The target is the PTS system fructose subfamily transporter subunit IIA from Hungatella.

Target sequence: MEKRMTGLIITGHGQFASGLVSALELLIGHQELLAAVDFESGQSWDTLMEHLKDAAGAMQTCDELLILCDMIGGSPYKCAAALTDADPRLTVLYGINLGMALELAIRCRMGLDHDAPALAGEMVATGKAQIGMYRSEPEKSDRKGQEDNLR

Starting minibinder: GPPLSEEAFDALEEMVDHIGDDEMGALEIMLSVVKKEVIEHGSPEVRAEFEEVKAIEDPAEFKRRFKEAFARLHEEVRARRAQ

Backbone model:
Amino acid sequence: MEKRMTGLIITGHGQFASGLVSALELLIGHQELLAAVDFESGQSWDTLMEHLKDAAGAMQTCDELLILCDMIGGSPYKCAAALTDADPRLTVLYGINLGMALELAIRCRMGLDHDAPALAGEMVATGKAQIGMYRSEPEKSDRKGQEDNLR
Amino acid sequence: GPPLSEEAFDALEEMVDHIGDDEMGALEIMLSVVKKEVIEHGSPEVRAEFEEVKAIEDPAEFKRRFKEAFARLHEEVRARRAQ
């Protein structure tokens, strides 16, 4: 049976992509099919497009490619979307955070589900779970604490 | 869906091993990702073990128990393939 392989390309403004890959590798170690494409100050659309094409081309053995963009509507997103016309392996996700990227990196090693709408829904849920505001927990009462403690 | 391949089990075990003992967020994401596979392919005993792991608050203990439960899942899948 032919082995299914999925590549992961992160792209974003400045060093968003390289920073995110750095964080991923800190957590789970080096991943061979994981690449960053930064959109640096002063870069043209054409240069960004060439870098994205180069990253996708370096993953010729992959059956599927995910491109993760920092935000909708920016140049990384628009370049990635344009590439879907030429490379049918591509799925483009946007608005990512580290939790979403980590889940996807793990899932790429497990073999991805090809149902793109389901994947998108799962990633939105993962991303939302990683967004919030710290709230202090109420101080336990002496009387209540005896029975309600998880001892 | 089909159970995880031997290559997938090996890859995930390497990833978990790399995750720091204090990285509860990453460990919880790993559990979340494998939960579907546990439900679809784990024995009742393995599924119960993963429910126990879910409740662990100490990251180092969570990681240790996760690795044990995942190794058992791996062993069960391997045994079924041999039949």

All structures and binding effects described here are predicted by computation; none comes from a laboratory measurement.

## Mutant 1

The binder takes proline in place of Gly1, isoleucine in place of Leu4, aspartate in place of Glu6 and arginine in place of Lys35. The set is predicted to be tolerated, without gain, so the starting design remains the parent sequence. Only position 4 steadily touches the target, and either aliphatic side chain rests against its Met110.

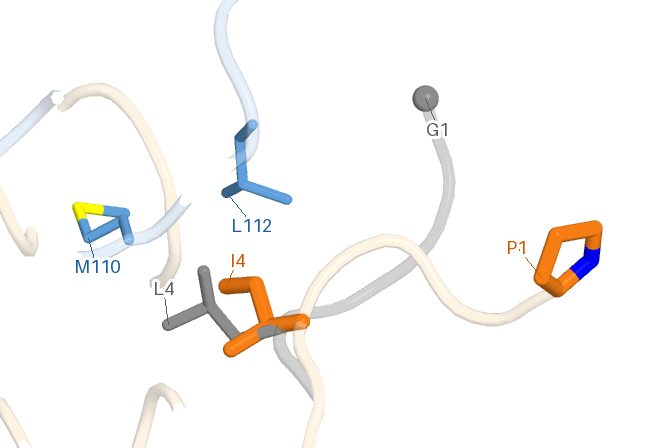
Isoleucine in place of Leu4 and proline in place of Gly1, with old side chains gray, new ones orange, and target Met110 and Leu112 blue. Each close-up shows one of several predicted models, with close polar atoms joined by dashes; the text follows the consensus of the predictions, so the two can differ.

## Mutant 2

Glycine in place of Ala8 makes no predicted difference. The alanine only grazes target Arg109 and Met110, so removing its methyl group probably costs little.

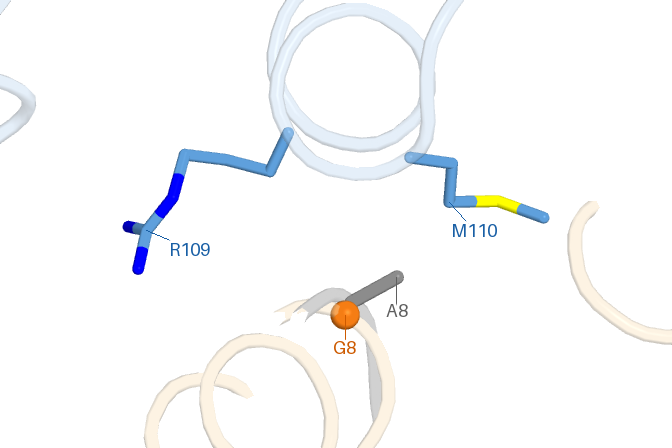
Glycine in place of Ala8, near target Arg109 and Met110.

## Mutant 3

Glycine in place of Ala11, phenylalanine in place of Met15, alanine in place of Glu23 and aspartate in place of Glu37 give a large predicted loss. In the parent sequence, Ala11 meets target Arg109, Met15 lies among target Ile28, Ile106 and Arg109, and Glu23 touches target Leu27. The mutant cannot be placed reliably. A rigid ring may fit poorly where methionine bends, and glycine may weaken helix 1.

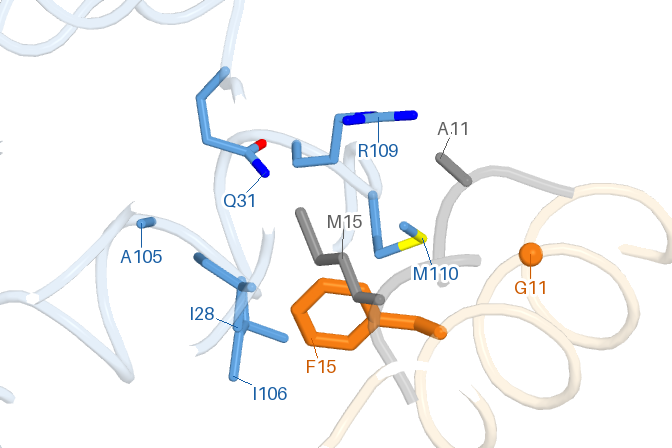
Phenylalanine in place of Met15 and glycine in place of Ala11, with target Ile28, Ile106 and Arg109.

## Mutant 4

Alanine in place of Arg80 is predicted to be neutral. Neither residue engages the target from this site on helix 4.

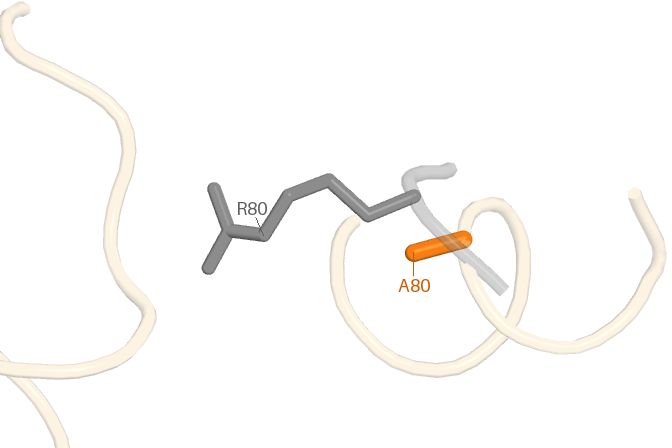
Alanine in place of Arg80, with no target residue nearby.

## Mutant 5

Aspartate in place of Leu12, phenylalanine in place of His18, alanine in place of Ile19 and glutamate in place of Lys36 are predicted to be very damaging. Beforehand, Leu12 touches target Met110, His18 target Ile28 and Gly29, and Ile19 target Ile28. No dependable complex emerges afterward. Putting a charge against methionine and shortening Ile19 could both spoil nonpolar packing.

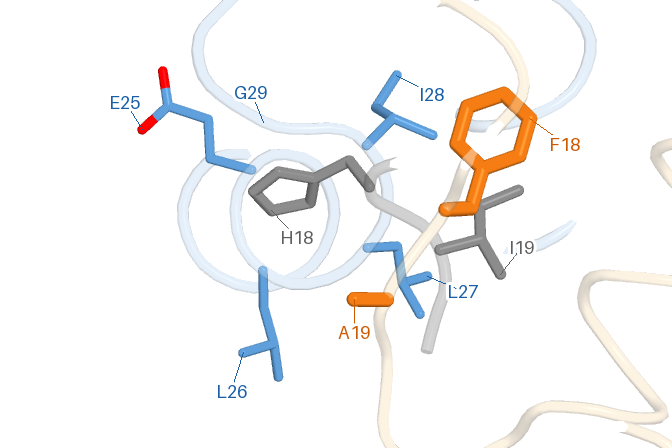
Phenylalanine in place of His18 and alanine in place of Ile19, overlaid on the parent's pose beside target Ile28 and Gly29.

## Mutant 6

Phenylalanine in place of Leu12 brings a predicted gain and enters the parent sequence. Leucine reaches only target Met110, whereas the larger ring also reaches Ile106, plausibly covering more of this hydrophobic helix face. Binder Glu14 gains a salt bridge to target Arg109, and binder Leu4 and Ala8 settle against target Leu112 and Met110, respectively. Binder Val33 loses touch with Met110.

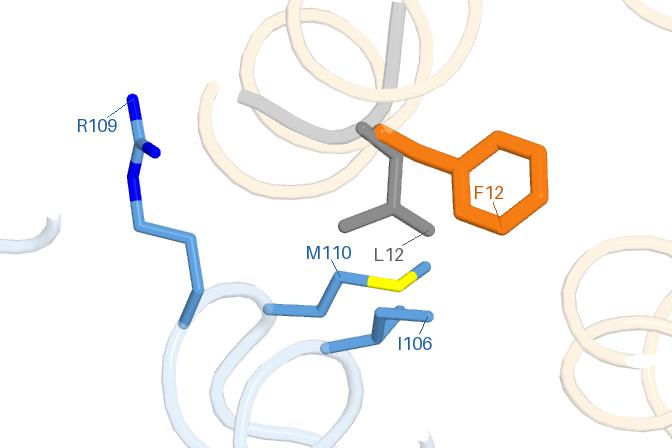
Phenylalanine in place of Leu12, beside target Ile106, Arg109 and Met110.

## Mutant 7

With alanine in place of Lys54, there is neither a predicted gain nor a loss. This helix 3 position stays outside the interface, although binder Met15 picks up a contact with target Met110.

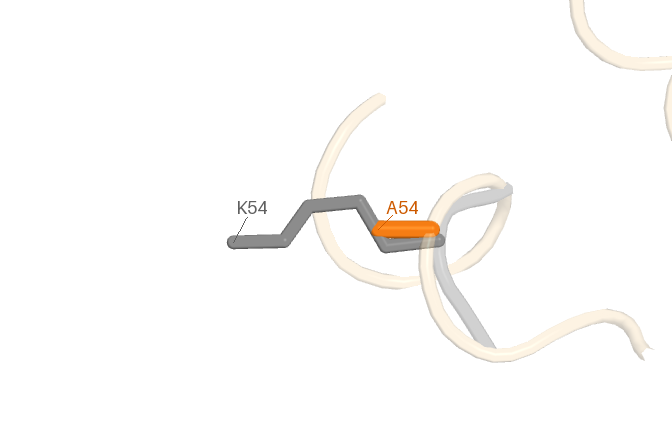
Alanine in place of Lys54, with no target residue in range.

## Mutant 8

Leucine in place of Phe12, tyrosine in place of His18, leucine in place of Met30 and isoleucine in place of Val34 produce a predicted loss. Position 12 gives up target Ile106. Tyr18 keeps histidine's hydrogen bond to the target backbone at Glu25 but not at Gly29, and binder Ile19 loses its backbone hydrogen bond to target Leu27. Added packing against target Leu27 and Met110 apparently fails to compensate.

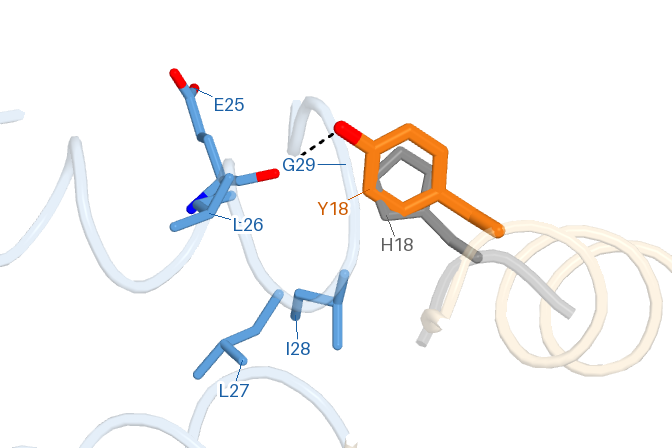
Tyrosine in place of His18, along target Glu25 to Gly29.

## Mutant 9

Tyrosine in place of Phe12, glycine in place of Glu14, serine in place of Ile19 and valine in place of Ile29 lead to a steep predicted loss. Tyrosine preserves the ring's contacts, but glycine removes the salt bridge to target Arg109. Serine keeps the backbone bond while losing target Ile28, valine falls short of target Gly99, and binder Met30 leaves target Ile106. These losses may add up.

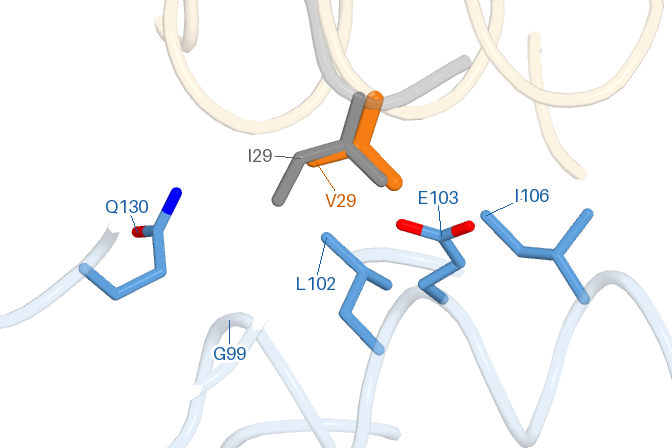
Valine in place of Ile29, facing target Gly99, Leu102 and Glu103.

## Mutant 10

Lysine in place of Val33 is predicted to be severely damaging. Both residues lie against target Glu103, Ile106 and Arg107. Lysine forms a salt bridge with Glu103 but brings its positive charge close to Arg107. Binder Phe12 and Ile29 also lose target Ile106 and Gly99, respectively, and the Ile19 backbone bond breaks. Repulsion and extra length probably outweigh the new ion pair.

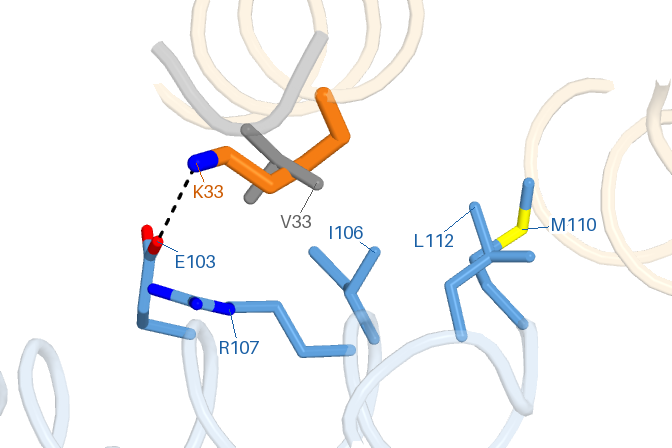
Lysine in place of Val33, among target Glu103, Ile106 and Arg107.

## Mutant 11

Isoleucine in place of Phe12, aspartate in place of Met15, serine in place of His18 and glycine in place of Glu23 cause a large predicted loss. All four original residues touch the target, and the mutant's binding position is uncertain. A carboxylate between target Ile28 and Ile106 is a plausible cause, though it is not tested alone.

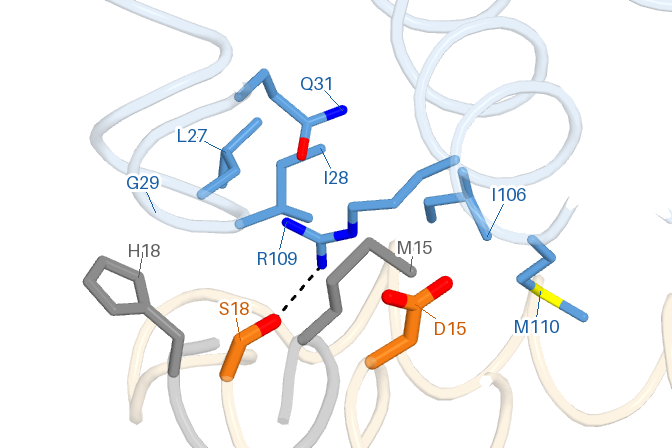
Aspartate in place of Met15 and serine in place of His18, with target Ile28, Gly29 and Ile106.

## Mutant 12

Isoleucine in place of Leu4, aspartate in place of Glu13, methionine in place of Phe70 and lysine in place of Arg72 are predicted to be advantageous, and all join the parent sequence. The contacts do not readily explain this: position 4 releases target Met110 and Leu112, and the others make no lasting contact. Elsewhere, binder Met15 and Val34 gain Met110 and Glu37 gains Leu112, while Phe12 loses target Ile106 and His18 its hydrogen bond to target Gly29.

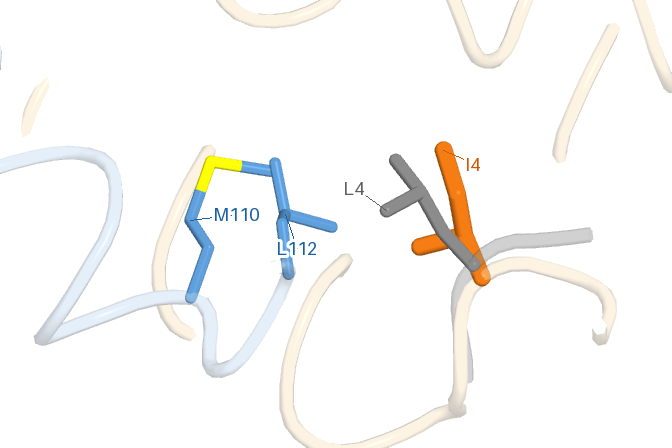
Isoleucine in place of Leu4, with target Met110 and Leu112.

## Mutant 13

Glutamate in place of Ala8, arginine in place of Met15, tyrosine in place of Ile19 and glutamate in place of Val33 incur a heavy predicted loss. The original nonpolar side chains together cover target Ile28, Ile106 and Met110. Burying charges there is probably costly, but there is no trustworthy model of the mutant complex.

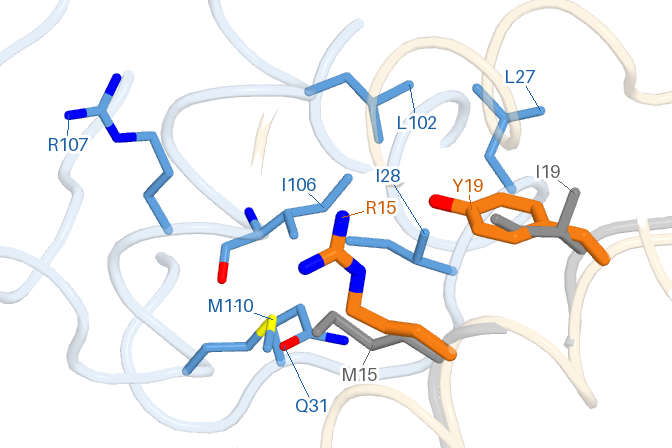
Arginine in place of Met15 and tyrosine in place of Ile19, superimposed on the parent's pose near target Ile28 and Ile106.

## Mutant 14

Arginine in place of Ser32, glutamate in place of Lys35, proline in place of Glu37 and histidine in place of Leu73 yield a predicted gain, and this mutant becomes the parent sequence. Serine only brushes target Glu103, whereas the longer, positive arginine forms a salt bridge with it. Position 37 lets go of target Leu112, and positions 35 and 73 remain off the interface. The bridge may explain the gain, but no mutant isolates it.

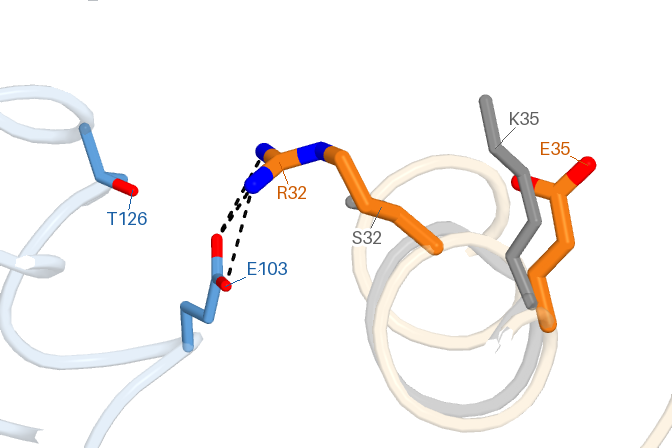
Arginine in place of Ser32 and glutamate in place of Lys35, with target Glu103 and Thr126.

## Mutant 15

Methionine in place of Glu7, tyrosine in place of Phe12, arginine in place of Met15 and asparagine in place of His18 are predicted to be highly damaging. No convincing bound arrangement is found. Met15 sits among target Ile28, Ile106, Arg109 and Met110, so arginine there might suffer both burial and repulsion. Asparagine might also weaken the hold of position 18 on target Glu25, Ile28 and Gly29.

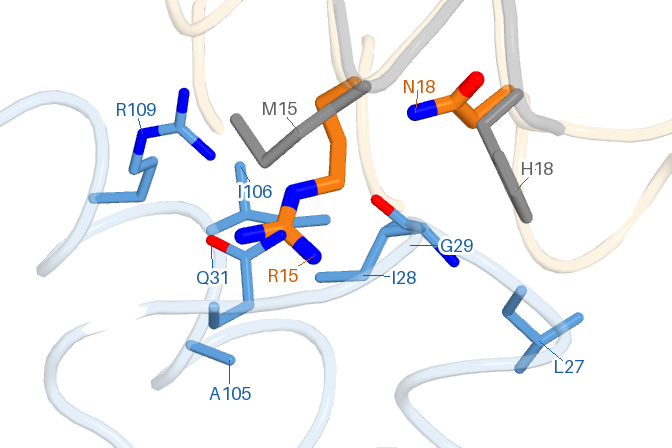
Arginine in place of Met15 and asparagine in place of His18, overlaid on the parent's pose by target Ile28, Ile106 and Arg109.

## Mutant 16

Glycine in place of Ala8, glutamate in place of Asp10, leucine in place of Phe66 and alanine in place of Arg80 are predicted to be tolerated, but are not kept. Position 8 loosens against target Met110 while binder Ile4 and Ala11 gain contact with it, perhaps compensating. The other substitutions lie outside the interface.

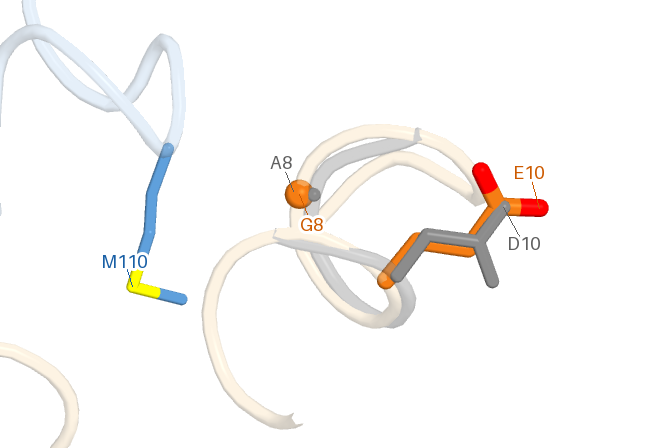
Glycine in place of Ala8 and glutamate in place of Asp10, with target Met110.

## Mutant 17

Leucine in place of Phe12, isoleucine in place of Met15, serine in place of Glu23 and isoleucine in place of Val34 result in a large predicted loss. Leu12 still touches target Met110, but branched Ile15 misses both Ile106 and Met110. Ser23 and Ile34 only skim target Leu27 and Met110, respectively. The Ile19 backbone bond and Val33's contact with target Glu103 vanish. Binder His18 regains its bond to target Gly29 and Ile29 reaches target Ile106, seemingly too little to offset the looser packing.

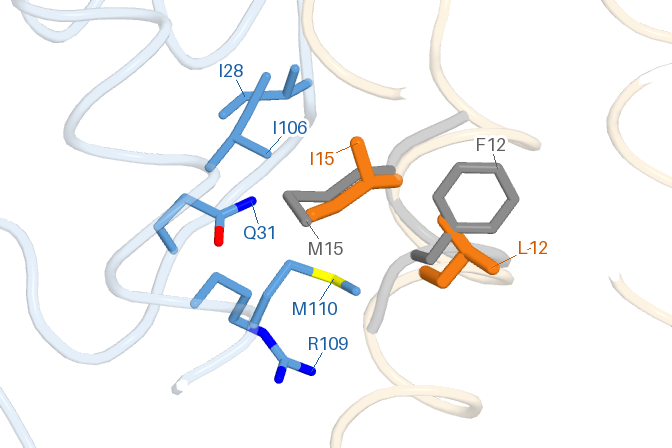
Isoleucine in place of Met15 and leucine in place of Phe12, against target Ile28, Ile106 and Met110.

## Final design

Mutant 14 is the best design, with a large predicted gain over the start. It combines the substitutions of mutants 6, 12 and 14, and its interface is modelled with confidence.

Final sequence: GPPISEEAFDAFDEMVDHIGDDEMGALEIMLRVVEKPVIEHGSPEVRAEFEEVKAIEDPAEFKRRFKEAMAKHHEEVRARRAQ

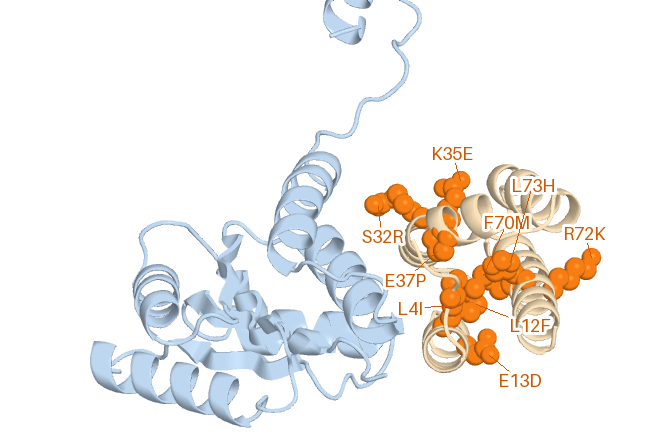
The final complex, with the target pale blue, the binder pale orange and side chains changed from the start as orange spheres.

## What this target wants

The predictions favor nonpolar cover over target Ile28, Leu102, Ile106 and Met110. On the binder, that means phenylalanine at 12, flexible methionine at 15, and hydrophobic Ile19, Ile29, Met30, Val33 and Val34. Around these, they favor an acid at 14 for target Arg109, arginine at 32 for target Glu103, and hydrogen bonds from His18 and the Ile19 backbone to the target backbone at Glu25 and Leu27. Of these preferences, only those at 12 and 33 rest on single substitutions.

The predictions argue against lysine at 33, even though it makes a salt bridge. Less directly, they disfavor charge at 12 or 15, rigid or branched replacements for Met15, and shorter side chains at 19 and 29.